# Tuning an antibody Fv against MazF

The target is MazF, the toxin of the bacterial MazE–MazF toxin–antitoxin pair. Its site is mostly loop: a long stretch rich in charged side chains and accessible backbone, beside a small, largely nonpolar patch where strands and loops meet.

Target sequence: MKRGDVVTIAGGKGDYGSKPRPAIIIQSDIFNELKSISVLPLTSHIEDAPVFRVVIEPDKSNGISKLSQAMVDKIMPVRKEKISGIIGKINRKLMIKIESAIAIFYGIA

Starting Fv: VH: EVQLVESGGGLIQPGGSLRLSCAASGLTIGQNAMHWVRQAPGKGLEWVSVLIYKDETNYADSVKGRFTISRNNSKNTLYLQMNSLRAEDTAIYYCARNDDFALDSWGQGTLVTVSS VL: DIQMTQSPSSVSASVGDRVTITCRASQGINIIVAWYQQKPGKAPQLLIYANNALQSGVPPRFSGSGSGTDFTLTITSLQPEDFASYYCQQFNGDGMFTFGGGTKVEIK

Folding the sequences together gives this model.
């Protein structure tokens, strides 16, 4: 698993489960030995919030099936065992947009 | 609620061309990746093509260069243009919506028979 | 290209039996698969997506398991309506969405 990978986060277990959700790995690869990994969840519920919602258009490489938004305000750690698979990778142009949104949202730039 | 209806199948001679249509309701073509999948009589499912978003497409090697997937958003319709048809293209052709890493909605298919 | 090898090609079983169908990817790591049921003369229907998630309306006797390159569909108590063909399909990000060869589940 590497930064920029699009992954599926496994749903709950037991009698019911929440739907598996797509997410982007945003954590630097130098921290790949940690038990948890920071991800940027995706939603198909499109909102007009351009500062912290980055549009993700499906393409050949990213594995996403429908127009989505990366939720910059919802970056969260997940345990690696919750990642059920890698479906693709975000291209560099789009990663730069995501990185800029993160910097703005968290007051870094 | 989601419905996909294929049409345009029929009998065609080898080397001929045919255009399949898939009319959608309960979903918007262009918001989801859309697929064509075929099944030869008595055989398994074979993936044919995907239209991912806007103009992003991909094809199985067996049809690459002969088949073209496209859409018309105002008609909410997916198409498969099939050229240089061969006997091995004989199959039921399904359109399907890609959602949440699966093909979650399927049409009932349209039969294409390529025969002398 | 990732090829999906599905086994067995057919199985004869009785109502109440446990049926296990396997699907193996020829290469890759962390493959994502979906499972479909197809009854004669009908379009396929989604059973399982993202390896182990049940589609809405699918009975809990169906389950998906596996990871890496090896995946399993299990029916824990076969019912009369479960006699059908079953297919796996890969979604691994290579832009190809290949199916397994299928498994026909027949009444014994």
């Amino acid at each position: 698993m590497k930064r920029g990978d699009v992954v599926t986060i496994a749903g709950g277990k037991g009698d019911y489960g929440s739907k598996p959700r797509p997410a982007i790995i945003i954590q630097s690869d130098i921290f790949n030995e940690l038990k948890s990994i920071s991800v940027l969840p995706l939603t198909s519920h499109i909102e007009d919030a351009p500062v912290f919602r980055v549009v993700i258009e499906p393409d050949k490489s990213n594995g996403i099936s429908k127009l989505s938004q990366a939720m910059v305000d919802k970056i969260m750690p997940v345990r690696k065992e919750k990642i059920s698979g890698i479906i693709g990778k975000i291209n560099r142009k789009l990663m730069i947009k995501i990185e800029s949104a993160i910097a703005i949202f968290y007051g870094i730039a | 609620e989601v419905q996909l209806v294929e049409s345009g199948g029929g009998l065609i001679q080898p080397g001929g061309s045919l255009r399949l249509s898939c009319a959608a309701s309960g979903l918007t073509i262009g918001q989801n990746a859309m697929h064509w999948v075929r099944q030869a009589p008595g055989k398994g499912l074979e993936w044919v093509s995907v239209l991912i978003y806007k103009d992003e497409t991909n094809y199985a090697d067996s049809v690459k260069g002969r088949f073209t997937i496209s859409r018309n958003n105002s008609k909410n319709t997916l198409y498969l243009q099939m050229n240089s048809l061969r006997a091995e293209d004989t199959a039921i052709y399904y359109c399907a919506r890609n959602d949440d890493f699966a093909l979650d909605s399927w049409g009932q298919g349209t039969l294409v028979t390529v025969s002398s | 290209d990732i090829q999906m090898t599905q086994s067995p090609s057919s199985v004869s079983a009785s109502v109440g039996d446990r049926v296990t169908i396997t699907c193996r990817a020829s290469q890759g790591i962390n493959i994502i698969v979906a499972w479909y049921q197809q009854k004669p003369g009908k379009a396929p229907q989604l059973l399982i997506y993202a390896n182990n998630a049940l589609q809405s309306g699918v009975p809990p006797r169906f389950s998906g398991s596996g990871s890496g390159t090896d995946f399993t569909l299990t029916i824990t108590s076969l019912q009369p309506e479960d006699f059908a063909s079953y297919y796996c399909q890969q979604f691994n990000g290579d832009g190809m969405f290949t199916f397994g060869g299928g498994t026909k589940v027949e009444i014994k």

Nothing here is measured; the structures and the effects on binding all come from computational prediction. Residues are numbered sequentially along each chain, not by an antibody scheme.

In the starting model, the heavy chain follows the MazF loop from E57 to L67, pairing heavy K54 with target E57, and heavy D99 and D100 with target K66. Heavy F101 rests on MazF T8, P22 and I87, while the light chain covers target K19, P20 and G85 to I87. Each candidate is compared with its parent, the best design so far.

## Light N51Y/N92Y

Light N51 in CDR-L2 only grazes MazF S84, and light N92 in CDR-L3 only grazes I87. On the prediction, I'd call N51Y/N92Y a loser for binding by a wide margin.

The candidate has no reliable pose to inspect. A residue with little contact need not have room for an aromatic ring, so crowding is plausible, but I can't assign it to either tyrosine.

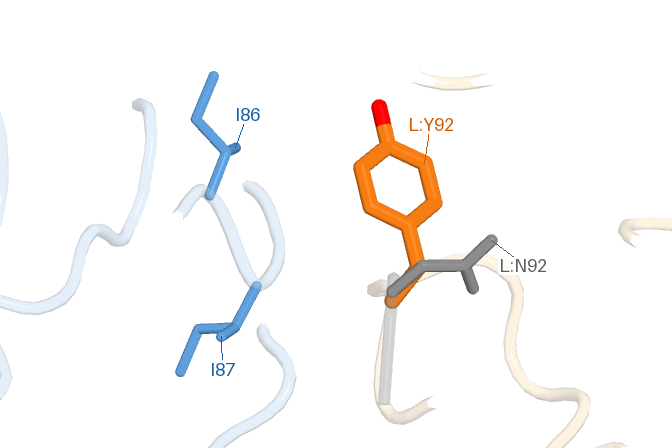
Light N92Y beside MazF I86 and I87, with the old side chain gray, the new one orange and the target's residues blue. Throughout, dashed lines are the polar contacts of just the one model drawn; some don't hold up in repeat predictions, and the text doesn't count them.

## Heavy A33T/K54H

Heavy A33 in CDR-H1 lies against MazF S65, their backbones hydrogen-bonded, and heavy K54 in CDR-H2 forms the salt bridge to target E57. Predicted binding after A33T/K54H is far worse than the parent's.

The model cannot place this Fv with confidence. A mostly neutral histidine would be a poor partner for glutamate, and a branched threonine could push the backbones apart. Either might be enough.

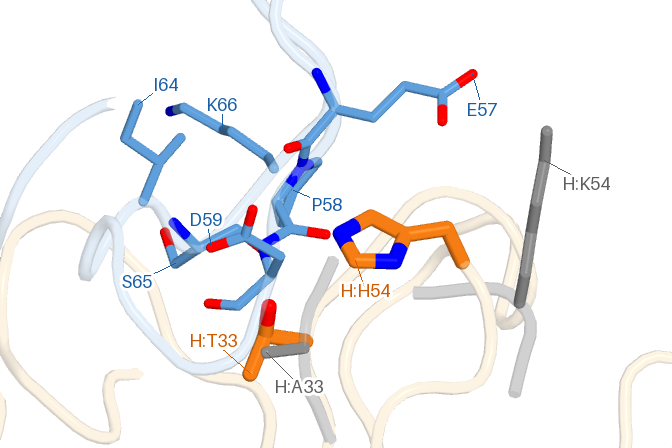
Heavy A33T/K54H laid onto the parent's pose, near MazF E57 to D59 and I64 to K66.

## Heavy Y53F/N98I

Heavy Y53 in CDR-H2 lies across MazF E57, P58 and L67, while heavy N98 in CDR-H3 meets target S65. The Y53F/N98I candidate's predicted affinity drops sharply.

No dependable complex emerges. Both mutations remove polar groups next to a polar loop, which may be the trouble, though their effects can't be separated.

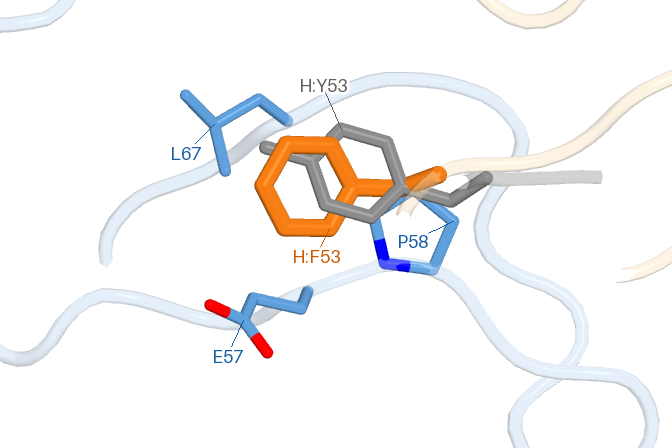
Heavy Y53F with MazF E57, P58 and L67.

## Heavy Q31K

Heavy Q31 in CDR-H1 makes a main-chain hydrogen bond to the backbone of MazF L67. The sequence containing Q31K is predicted to bind about as tightly as the parent, which is kept.

Lysine makes the same bond. Since the contact runs through backbone, the side chain probably matters little.

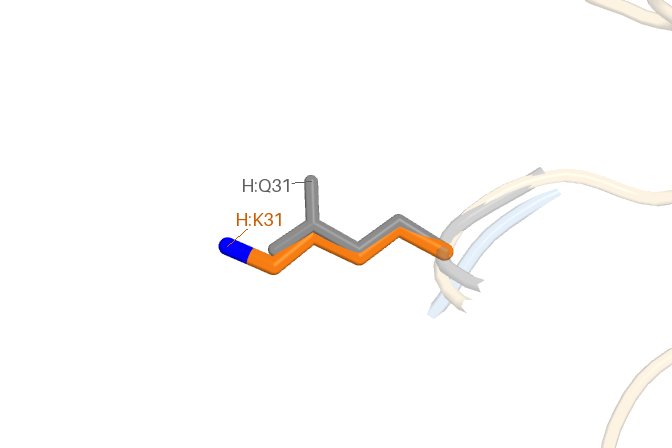
Heavy Q31K, with no target residue close enough to draw.

## Heavy I52L

Heavy I52 in CDR-H2 sits against MazF P58, D59 and K60. Taken on its own, I52L appears to strongly disfavor binding in the model.

The pose becomes uncertain, so no new contacts can be read. Leucine has the same volume but branches one carbon farther out, which suggests that this loop needs a particular shape as well as a hydrophobic partner.

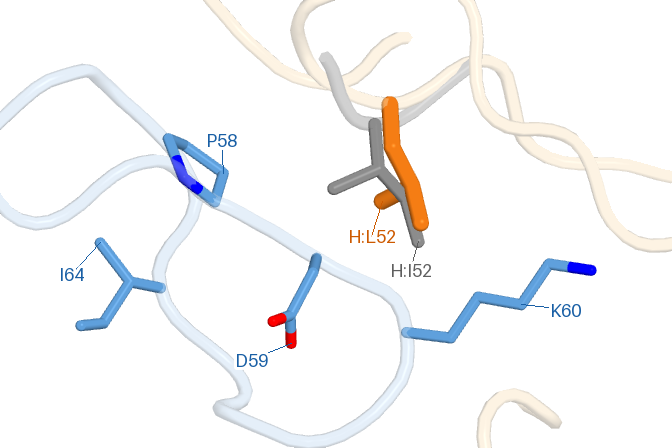
Heavy I52L with MazF P58, D59, K60 and I64.

## Light I32V

Light I32 in CDR-L1 covers MazF G85 and I87. I'd call I32V a big winner for predicted binding, and this candidate becomes the parent.

Valine keeps those contacts and adds target T8. Elsewhere, light A50 gains a backbone hydrogen bond to MazF S84 and heavy F101 reaches target R21, although heavy E56 now comes near the like charge of target D59. My inference is that trimming a methyl group lets the light chain settle closer while keeping a branched, nonpolar surface on the patch.

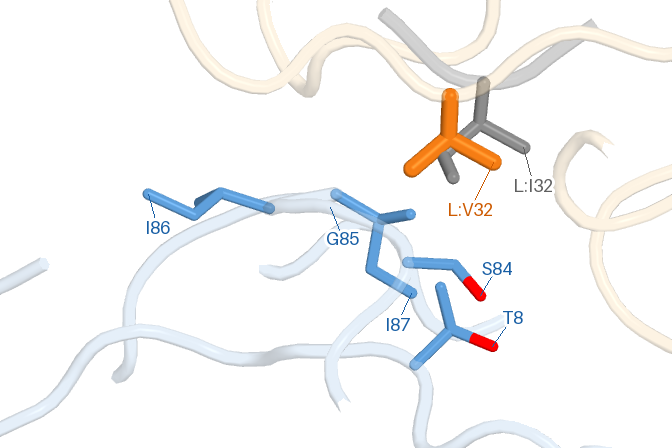
Light I32V with MazF T8 and S84 to I87.

## Light N92W

In the new parent, light N92 just brushes MazF I86 and I87. Computed binding after N92W is much worse than that of the parent.

Tryptophan does find contacts, lying against target K60 and I87 and hydrogen-bonding to the K60 backbone. But light V32 loses target T8, and light A50 loses its bond to target S84, both of which arrived with I32V. The ring seems to undo that closer seating, consistent with the earlier pair containing N92Y.

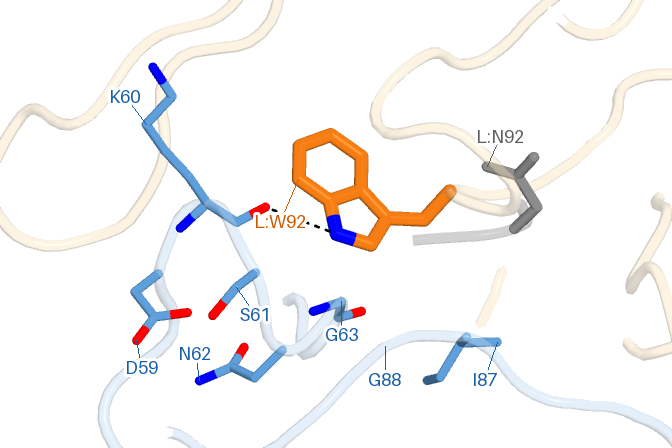
Light N92W with MazF D59 to G63, I87 and G88.

## Heavy D99I

Heavy D99 in CDR-H3 forms a salt bridge with MazF K66. The D99I candidate's modelled affinity falls steeply.

There is no trustworthy pose. Isoleucine cannot pair with a lysine's charge, so losing the salt bridge is the likeliest cause.

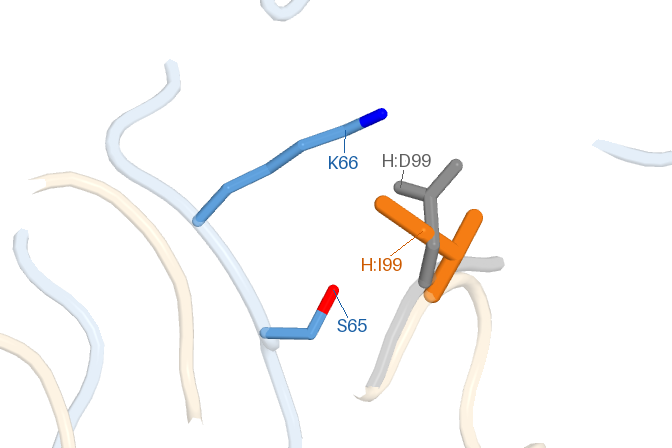
Heavy D99I laid onto the parent's pose, beside MazF S65 and K66.

## Light G93D

Light G93 in CDR-L3 is hydrogen-bonded to MazF I87, backbone to backbone. The sequence containing G93D is expected to bind far more loosely.

Aspartate only skims target I87 and G88, and the bond is gone; a new contact between heavy E56 and target K60 does not make up for it. Glycine probably permits a close approach or a backbone turn that aspartate cannot match.

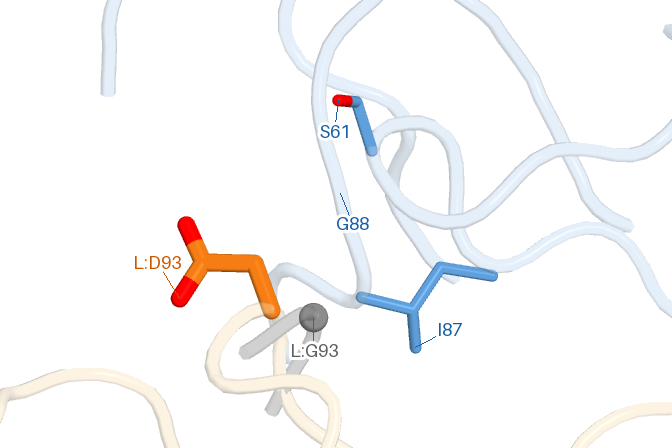
Light G93D with MazF S61, I87 and G88.

## Light F91N

Light F91 in CDR-L3 has only marginal contact with MazF I86 and I87. By itself, F91N appears to disfavor binding in the prediction.

Asparagine makes no consistent contact with the target. The surroundings shift: light N30 comes off MazF G85, heavy F101 trades target R21 for P20, and heavy D100 gains a salt bridge to target K19. These mixed changes don't clearly explain the loss, but I suspect the ring supports neighboring binder loops.

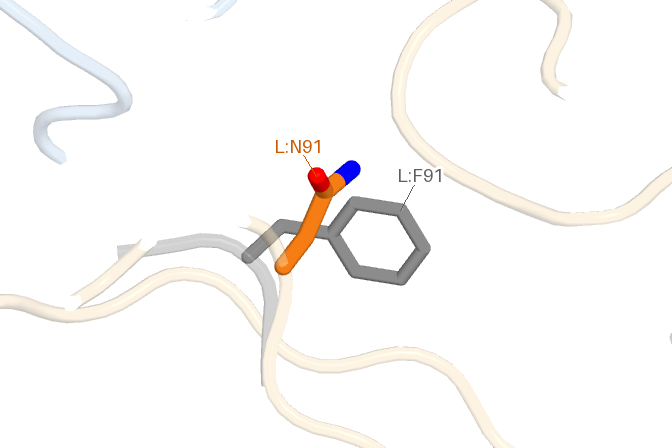
Light F91N, with no target residue near enough to show.

## Light I31L/G95H

Light I31 in CDR-L1 just reaches MazF S84, and light G95 in CDR-L3 just reaches target K60. I'd call I31L/G95H a winner for modelled binding. Both mutations join I32V in the parent.

Histidine hydrogen-bonds to the backbone of target D59 and I64 and rests on G63, while leucine stays peripheral. Heavy N32 gains contact with MazF K66, heavy D100 pairs with target K19, and the close approach of heavy E56 to target D59 disappears. An imidazole can donate and accept hydrogen bonds, which suits exposed loop backbone. That makes histidine an attractive explanation, but no candidate separates it from I31L.

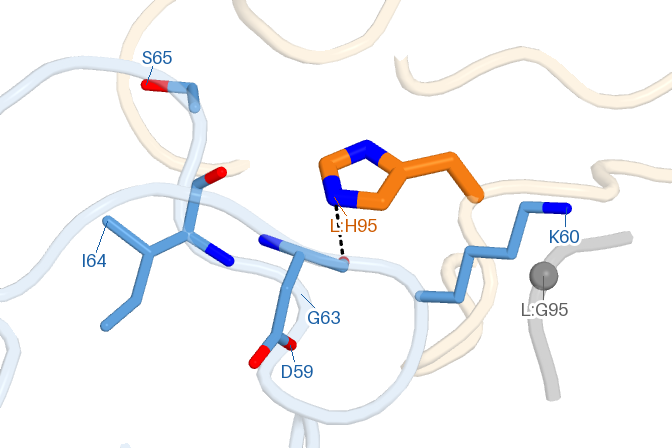
Light G95H with MazF D59, K60 and G63 to S65.

## Heavy N32Y

Heavy N32 in CDR-H1 now leans on MazF K66. Predicted binding after N32Y is worse than the parent's.

Tyrosine still touches that lysine, and heavy A33 gains packing against target S65. The contacts don't account for the decline.

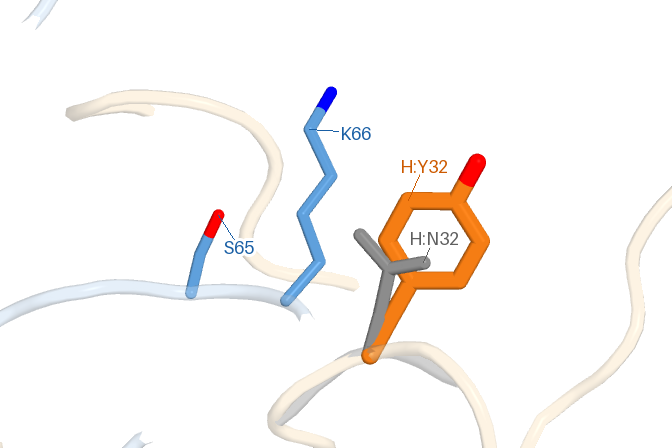
Heavy N32Y with MazF S65 and K66.

## Heavy N98L

Heavy N98 sits against MazF S65 at the base of CDR-H3. The N98L candidate's computed affinity decreases greatly.

Leucine keeps that contact, but heavy N32 comes off target K66, and heavy D100 loses its salt bridge to K66 and its packing on target K19. The small polar amide may help position the loops that face these lysines. That would also fit the earlier pair containing N98I.

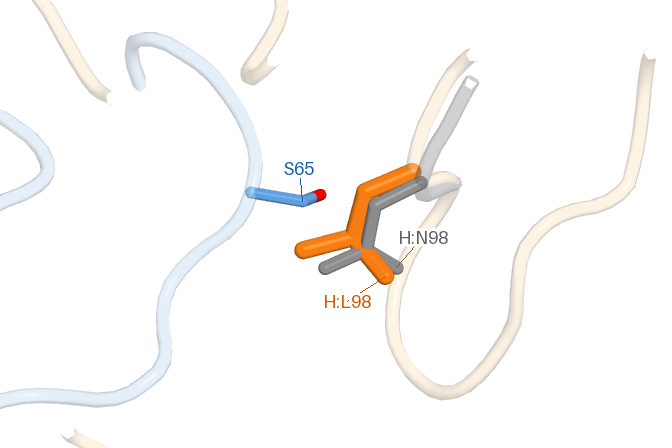
Heavy N98L with MazF S65.

## Heavy Q31K/light F97L

Heavy Q31 now only skirts MazF S65 to L67, and light F97 in CDR-L3 has no persistent target contact. The sequence containing Q31K/F97L is predicted to bind with essentially unchanged tightness, and neither mutation is carried forward.

Lysine stays at the rim and leucine stays off the target, which probably explains the indifference and agrees with Q31K alone.

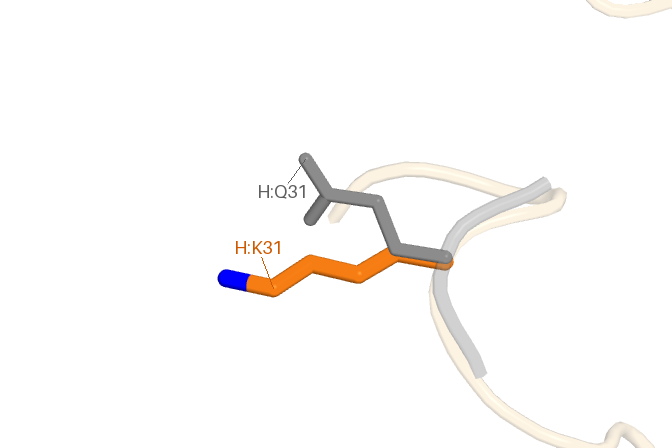
Heavy Q31K, with no MazF residue within drawing distance.

## Heavy F101Y

Heavy F101 in CDR-H3 lies on MazF T8, P22 and I87. Taken alone, F101Y appears to weigh heavily against predicted binding, so the parent stands.

Tyrosine keeps those contacts and extends to target G63 and I64, but heavy D100 loses its backbone hydrogen bond to target S65 and its salt bridge to K66. Making room for the hydroxyl probably displaces the neighboring aspartate.

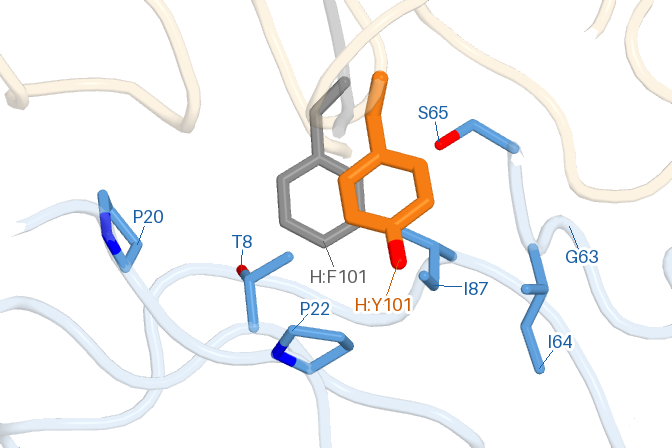
Heavy F101Y with MazF T8, P20, P22, G63 to S65 and I87.

## Light I31L/I32V/G95H and what MazF wants

The best design overall carries light I31L/I32V/G95H on an unchanged heavy chain. It is predicted to bind far better than the start, with a confidently modelled interface.

Final Fv: VH: EVQLVESGGGLIQPGGSLRLSCAASGLTIGQNAMHWVRQAPGKGLEWVSVLIYKDETNYADSVKGRFTISRNNSKNTLYLQMNSLRAEDTAIYYCARNDDFALDSWGQGTLVTVSS VL: DIQMTQSPSSVSASVGDRVTITCRASQGINLVVAWYQQKPGKAPQLLIYANNALQSGVPPRFSGSGSGTDFTLTITSLQPEDFASYYCQQFNGDHMFTFGGGTKVEIK

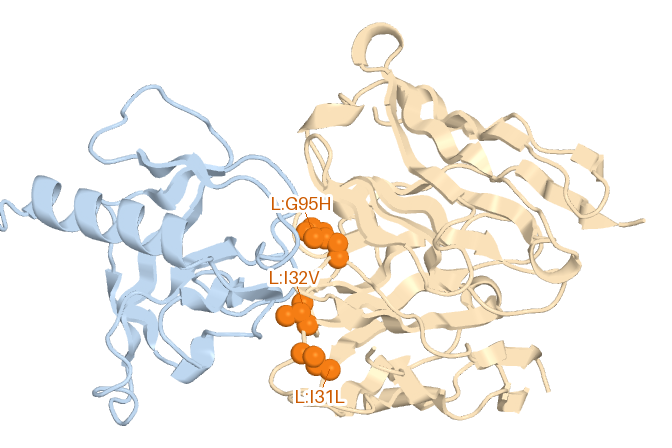
The whole final complex, with MazF pale blue, the Fv pale orange and the side chains that differ from the start as orange spheres.

Along the long MazF loop, the predictions favor matched charge and exact shape. Acidic heavy D99 and D100 face target K66, with D100 also reaching K19, and basic heavy K54 faces target E57. Beta-branched heavy I52 and aromatic Y53 cover the region around target P58, while small heavy A33 and polar N98 sit at target S65.

On the patch around MazF I87, they favor phenylalanine at heavy 101, a compact valine at light 32, and glycine at light 93 for backbone hydrogen bonding. Histidine at light 95, favored together with leucine at light 31, adds bonds to the long loop's backbone. Heavy 31 tolerates lysine, and light 97 accepts leucine alongside it.

The predictions argue against aliphatic replacements at heavy 98 and 99, leucine at heavy 52, tyrosine at heavy 32 or 101, large rings at light 92, aspartate at light 93 and asparagine in place of light F91. Several disfavored mutations add contacts of their own while their neighbors lose others, so each change is best judged across the whole interface.